# Antibody variants against primosomal replication protein N

The target was primosomal replication protein N from *Ferrimonas*.

Target sequence (residues named without a prefix): MSSVNRLVLTGTVPRAPKTLTGINGVPHSYFLLEHRSMQMEAGHKRPVYCKIQVVLSGHDTQPLLRYLELGCNITVAGFVGWQQGRDGQSKLVLHADTIEPIC

Starting antibody Fv (heavy chain H:, light chain L:, each numbered sequentially): VH: EVQLVQSGAEVKKPGASVKVSCKASGYTFTKFSIHWVRQAPGQGLEWIGGIDPKIRYTKYRQKFQGRVTMTADTSTSTVYMELSSLRSEDTAVYYCARRLYDEETKIIIYALGVWGQGTLVTVSS VL: DVQVTQSPSSLSASVGDRVTITCRSSQSLTDFYGFKYLSWYLHKPGKAPQLLIYEGSNRASGVPDRFSGSGSGTDFTLTISSLQPEDFATYYCMQNYEHPYTFGQGTKVEIK

A model of the two together, with the target as the first chain:
């Protein structure tokens, strides 16, 4: 049985992305994805708000960042995992492989 | 090599509109957003907004919403900023600018590294 | 909106002086990964602004090493270690932590 780890989320990027070049010159771009929606849960509509850290890695990823500069709505897809931050806290991170604008 | 060349100075009356052009060269036009910043006499720098020239998505500072329109013409690698209902306080030098790009690492650095020469817009009766 | 406030608003200095300009933000400009969303610009009358420092402390290409940036969180500093005649200008910080992007009010550095 293969393991499934896939998250698809639509939102906006509230702050400018940051790109760092890792070992061997691979770029990693970091940004926050902010999501707001109305969802049906147990027969009731509820407002939903969440934020997730996103990392977009690889040489092919730089053109995709263009959609983030002005904060248009995007759909991001990838896998999730925990990452420990500089402050010692862990956060759920979306390792993106797909970004598409909804503008 | 990367250049942003703006249209010349304009003199306008209150209530008119102005359209400033910004022609890009030396890079692939559709790969970077263009931002607009102005400076009124005796004042600091003020971000107006920006445009993604490929999908034509625009973001404007709230105070300009409804008066500013940014457009792009990919065939001429030119962005336009139009400001309507001009007032005397719109007298300023208007700059277009692009993000810095590190050619060695091939990454976009999110700071305004390339600037046009500026366009003086004077609004007077 | 994120506000950034510079101090001082103006100063007079002589060639060779050490100059320090501060930029204070209404909220932290340092993110979860430690990235700093602040840049510094130099602006002379009749010329376009020039990027000096990006991401808090990185010197843009061609900028002399007498210019340095430091700070994190809400407090950032631009330092000119030995002021030169060409450094008399107005200096601006800018935050790109979130839209709308905002500039400080500017610091005019004048010859004494």

All structures and effects on binding described here were computed, so they are plausible estimates rather than measurements.

## Trial 1: H:R99P

H:R99P, in CDR-H3, was predicted to stabilize the complex greatly and was carried forward. H:Arg99 had formed a salt bridge with Glu69, which proline scarcely reached. H:Ser33 gained a hydrogen bond to Glu69, while L:Tyr101 lost one to its backbone and some packing on Arg66 and Ala16 disappeared. Proline may have shaped the loop favorably or left Glu69 room to settle against a smaller donor.

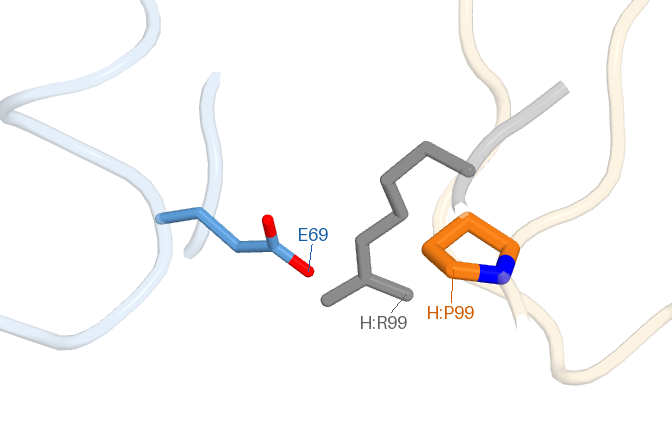
H:R99P beside Glu69, with the old side chain in gray, the new one in orange and the target in blue. In every panel, a dashed line is a polar contact in that particular model; the text counts only contacts that most of the models share.

## Trial 2: H:Y110F + L:F35R

H:Y110F + L:F35R left predicted binding about level with the best design so far and was not kept. In CDR-H3, phenylalanine preserved the tyrosine's packing against Ala16, Pro17 and Glu69 and added Leu65. In CDR-L1, arginine lay against Lys18, as L:Phe35 had, and also reached Leu20. Neither the hydroxyl of H:Tyr110 nor the ring of L:Phe35 seemed essential, although opposing effects could have cancelled.

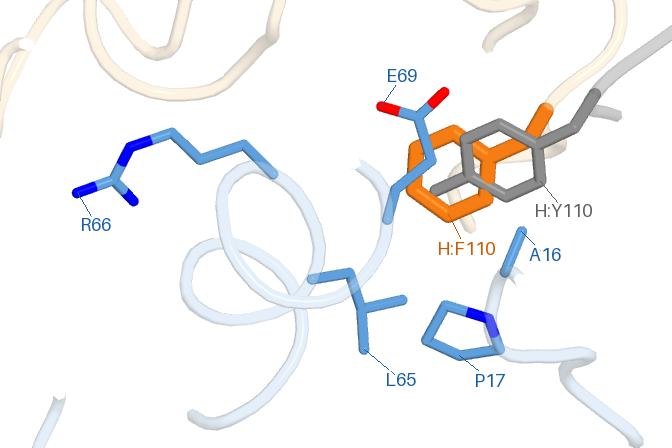
H:Y110F among Ala16, Pro17, Leu65, Arg66 and Glu69.

## Trial 3: L:F35D + L:Y37N

The CDR-L1 pair L:F35D + L:Y37N was predicted to be harmful and was dropped. The two rings had rested on Lys18 and Arg15, respectively. Aspartate now only grazed Lys18, while asparagine hydrogen-bonded to it and L:Asp31 gained a salt bridge with it. These polar contacts apparently did not repay the lost aromatic packing, though neither mutation could be blamed alone.

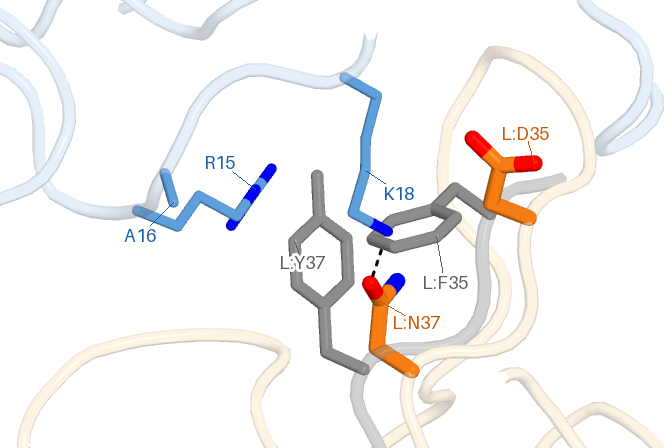
L:F35D + L:Y37N near Arg15, Ala16 and Lys18.

## Trial 4: L:Y33D

With L:Y33D, in CDR-L1, the antibody was predicted to bind more weakly, so tyrosine stayed. It had lain against Tyr30 and Gln53 on the target's strands, with a backbone hydrogen bond to Arg86. Aspartate instead joined L:Asp31 in pairing with Lys18, and L:Glu55 lost its own salt bridge to that lysine. The mutation probably gave up useful packing merely to rearrange charge partners.

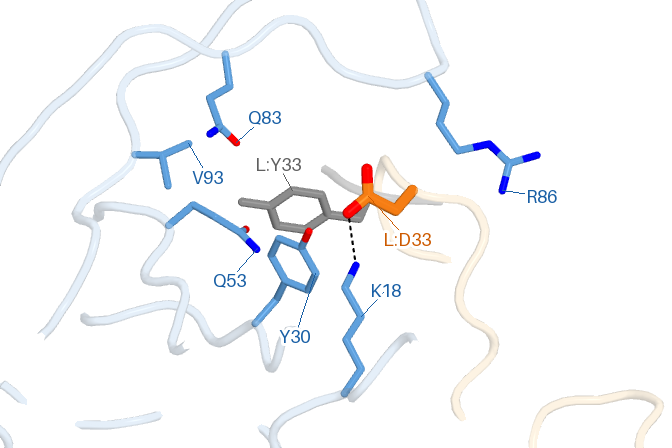
L:Y33D with Lys18, Tyr30, Gln53 and Arg86.

## Trial 5: L:F35S

L:F35S was predicted to be harmless but offered no gain and was set aside. A hydrogen bond from serine to Tyr30 replaced the ring's contact with Lys18, against which L:Tyr37 now packed. This tolerance suggested that the penalty in trial 3 came from introducing aspartate, replacing L:Tyr37, or removing both rings together.

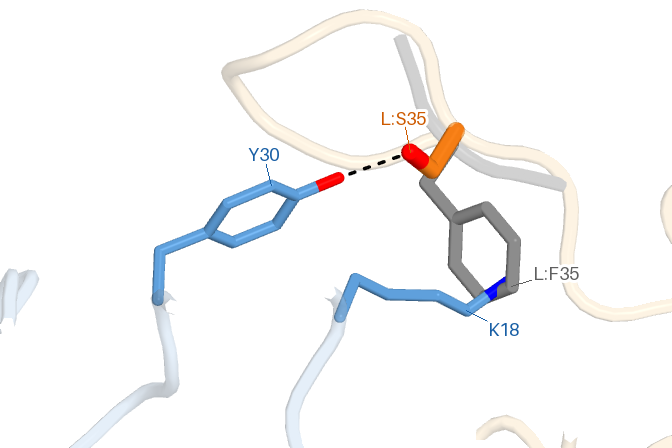
L:F35S next to Lys18 and Tyr30.

## Trial 6: L:F32D + L:G34Y

Together, L:F32D + L:G34Y in CDR-L1 were predicted to destabilize the complex and were discarded. L:Phe32 had packed against Gln53, Gly85 and Lys91 and shared a main-chain hydrogen bond with Arg86. Aspartate exchanged all this for a salt bridge to Lys91, while the new tyrosine leaned on Arg86, which glycine had only brushed. Losing the phenyl ring was a plausible cause, as was losing glycine's backbone freedom.

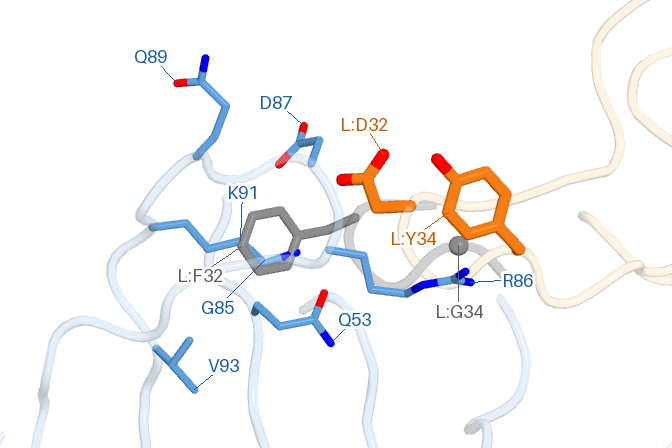
L:F32D + L:G34Y near Gln53, Gly85, Arg86 and Lys91.

## Trial 7: H:I51W

H:I51W, in CDR-H2, made no appreciable difference to predicted binding and was not retained. Isoleucine and tryptophan both made only glancing contact with Leu70, so the extra bulk appeared to find no new surface to cover.

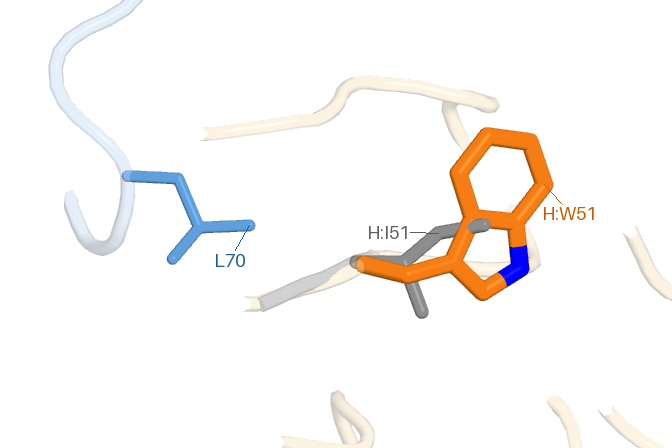
H:I51W and Leu70.

## Trial 8: H:K31L + L:Y97R

H:K31L + L:Y97R was predicted to be very harmful, and neither mutation was kept. The CDR-H1 position stayed at the fringe of Arg66 with either side chain. In CDR-L3, L:Tyr97 had both packed against Arg15 and hydrogen-bonded to it. Arginine kept the packing but lost the bonds and brought like charges together. L:Glu98 gained a salt bridge to Arg15, but L:Tyr37 lost its contact there and L:Glu55 its bridge to Lys18. Repulsion at Arg15 was the likeliest explanation, although the mutations were not tested separately.

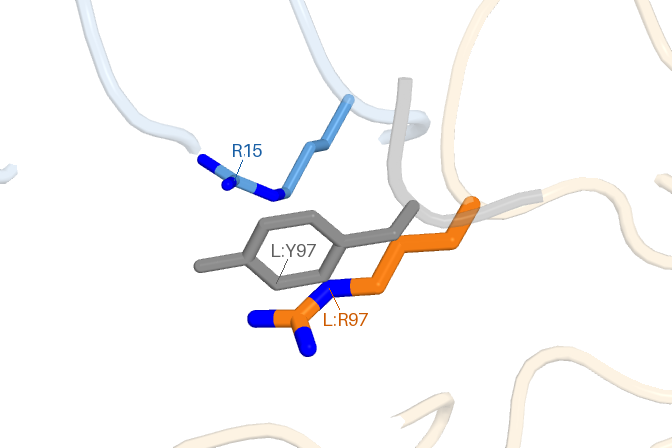
L:Y97R beside Arg15.

## Trial 9: L:F32L

The L:F32L variant was predicted to bind more weakly and went no further. Leucine only skimmed Lys91, without phenylalanine's packing on Gln53 and Gly85 or its main-chain bond to Arg86. Hydrophobicity alone thus seemed insufficient: the site probably needed the reach and flat face of a ring.

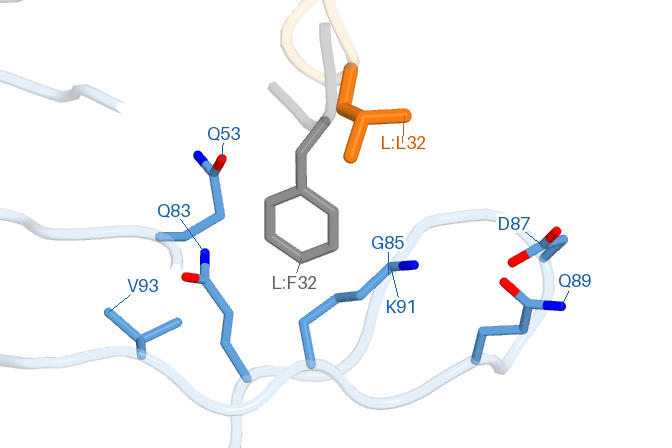
L:F32L among Gln53, Gln83, Gly85 and Lys91.

## Trial 10: L:H99F

L:H99F, in CDR-L3, was predicted to be helpful and joined H:R99P in the best design so far. Both histidine and phenylalanine rested on Leu70, so no new partner explained the gain. A wholly nonpolar ring may simply have suited this leucine better, since burying histidine strips water from its polar nitrogens.

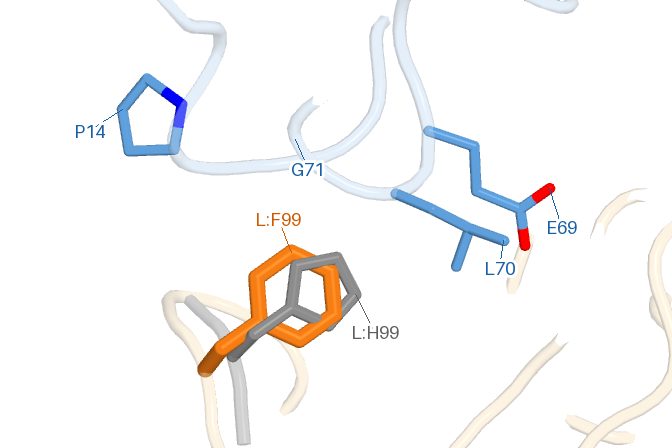
L:H99F with Pro14, Glu69, Leu70 and Gly71.

## Trial 11: L:Y33W

L:Y33W was predicted to be roughly neutral, leaving the best design so far unchanged. Tryptophan kept the tyrosine's contacts with Tyr30 and Gln53, extended over Val55, Gln83 and Val93, and hydrogen-bonded to Gln53. The contacts did not reveal why this broader footprint brought no advantage.

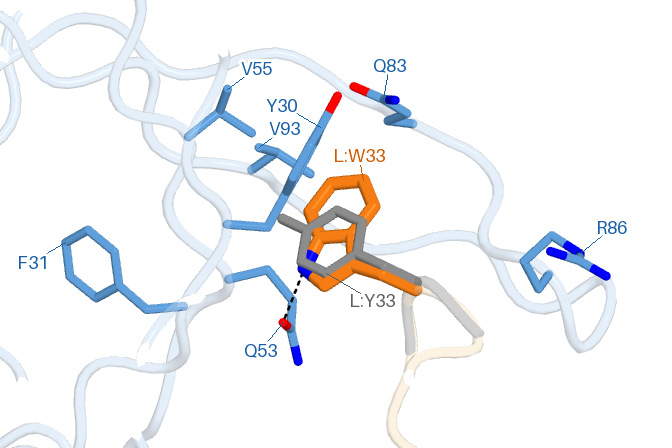
L:Y33W against Tyr30, Gln53, Val55, Gln83 and Val93.

## Trial 12: H:G50M

H:G50M, in CDR-H2, was predicted to destabilize the complex severely and was rejected. Glycine had been just within reach of Leu70. The variant could not be placed reliably on the target, so its contacts were unknown. Methionine may have crowded the space around Leu70 or disturbed the antibody's own packing.

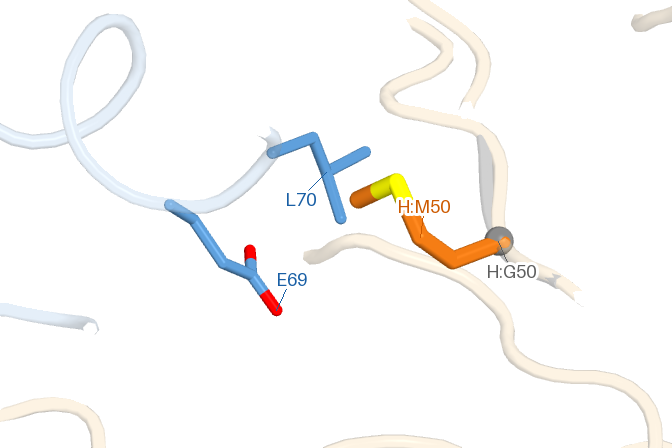
H:G50M near Glu69 and Leu70, with the variant superimposed on the earlier design's pose.

## Trial 13: H:A111D + L:Y33W

With H:A111D + L:Y33W, the antibody was predicted to bind more tightly, and both mutations were carried forward. Tryptophan made the same extended contacts as in trial 11. In CDR-H3, alanine had lacked a consistent target partner, and aspartate only just reached Lys18. Elsewhere, H:Ile107 gained packing on Leu20 and L:Tyr37 on Lys18.

Because tryptophan alone had been neutral, the gain seemed to require the aspartate, acting by itself or with the larger ring. Attraction to Lys18 or a small loop adjustment could have been responsible.

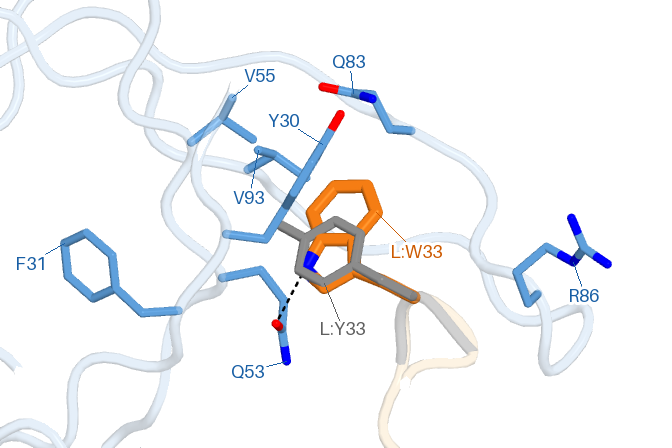
L:Y33W, one mutation of the pair, with Tyr30, Gln53, Val55, Gln83 and Val93.

## Trial 14: L:W33P

L:W33P was predicted to be harmful, so tryptophan remained. Proline touched Tyr30 and Gly85 and took over the main-chain bond to Arg86 from L:Phe32. It gave up the hydrogen bond to Gln53 and the packing across Gln53, Val55, Gln83 and Val93. New contacts from L:Asp31 and L:Phe32 apparently could not substitute for a broad aromatic surface.

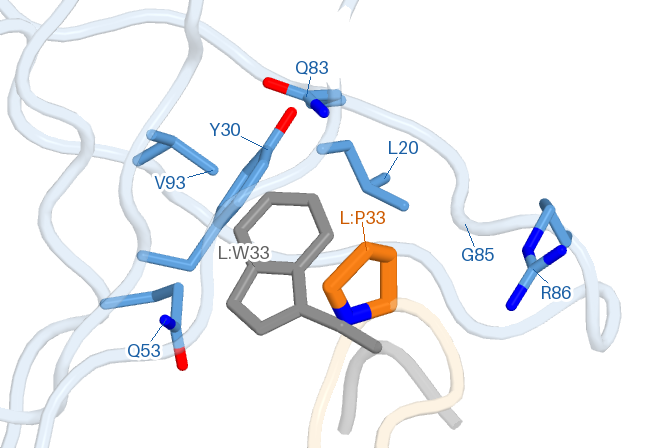
L:W33P near Tyr30, Gln53, Gly85 and Arg86.

## Trial 15: L:N96R

Predicted binding hardly changed with L:N96R, in CDR-L3, and the mutation was left out. Asparagine had made marginal contact with Arg15, and arginine remained peripheral to Arg15 and Ala16. L:Tyr37 lost its bond to Ala16 and its packing on Lys18 without evident net cost. Unlike the arginine of trial 8, this one did not press against Arg15, which may explain why its charge was tolerated.

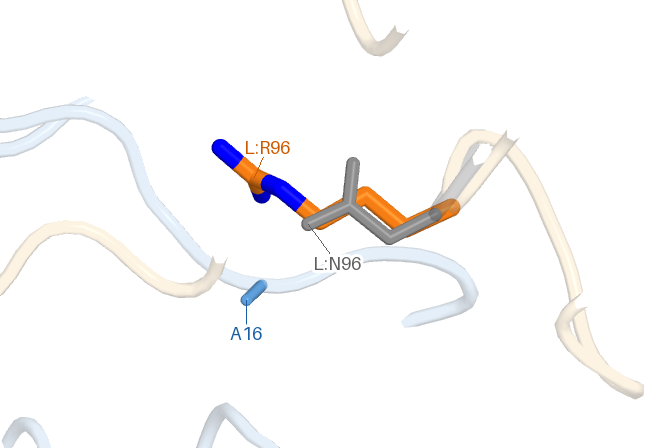
L:N96R beside Ala16.

## Trial 16: L:Y37F

L:Y37F was predicted to be harmless, with no benefit to carry forward. Phenylalanine maintained the packing on Arg15 and Lys18 but could not hydrogen-bond to the Ala16 backbone. The ring therefore appeared to matter more than its hydroxyl.

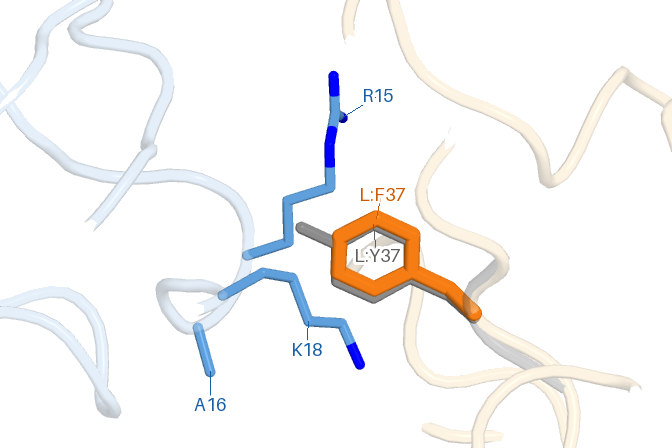
L:Y37F with Arg15, Ala16 and Lys18.

## Trial 17: H:T105S + L:Y97F

H:T105S + L:Y97F was predicted to leave the complex about as stable as before and was not adopted. In CDR-H3, serine stayed at the edge of Thr21, as threonine had. L:Phe97 lost the side-chain hydrogen bond to Arg15 but kept the backbone bond and the packing. An uncharged aromatic face seemed sufficient beside this arginine.

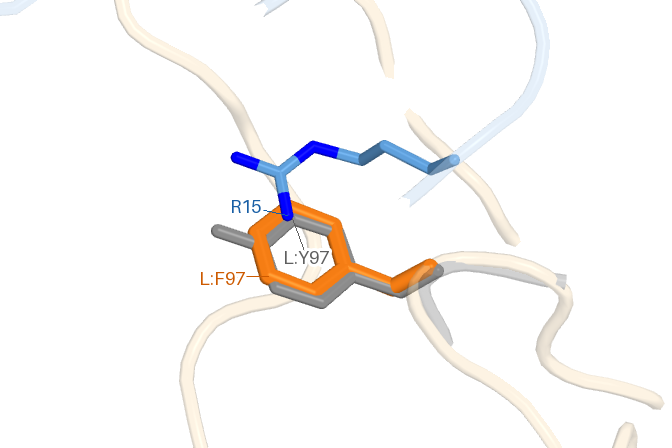
L:Y97F next to Arg15.

## The final design: H:R99P + H:A111D + L:Y33W + L:H99F

The best design overall came from trial 13 and was predicted to bind far more tightly than the starting antibody, with a confidently modelled interface.

Final sequence: VH: EVQLVQSGAEVKKPGASVKVSCKASGYTFTKFSIHWVRQAPGQGLEWIGGIDPKIRYTKYRQKFQGRVTMTADTSTSTVYMELSSLRSEDTAVYYCARPLYDEETKIIIYDLGVWGQGTLVTVSS VL: DVQVTQSPSSLSASVGDRVTITCRSSQSLTDFWGFKYLSWYLHKPGKAPQLLIYEGSNRASGVPDRFSGSGSGTDFTLTISSLQPEDFATYYCMQNYEFPYTFGQGTKVEIK

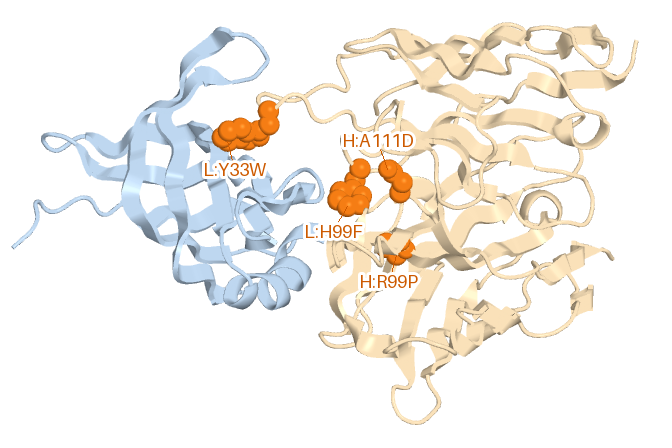
The whole final complex, with the target in pale blue, the antibody in pale orange and the side chains that differ from the start as orange spheres.

## What this target wants from a binder

The predictions favored aromatic packing in three regions. On the target's strands, L:Phe32 covered Gln53, Gly85 and Lys91, while tryptophan or tyrosine at L:33 covered Tyr30 and Gln53. Around Arg15 and Lys18, rings at L:37 and L:97 appeared more important than their hydroxyls, with L:Glu55 supplying a countercharge. At Leu70, phenylalanine was preferred to histidine at L:99, alongside the untested H:Tyr57.

The heavy chain completed the modelled interface with a ring at H:110 against Ala16 and Pro17, hydrogen bonds from H:Ser33 and H:His35 to Glu69, and a salt bridge from H:Asp52 to Arg66. Proline at H:99 and aspartate at H:111, the latter tested only with L:Trp33, were favored despite little direct contact. Positions H:51, L:35 and L:96 tolerated some substitution without gain.

The predictions argued against bulk at H:50, against replacing the rings at L:32 or L:33 with nonaromatic side chains even when a salt bridge resulted, and probably against positive charge pressed onto Arg15.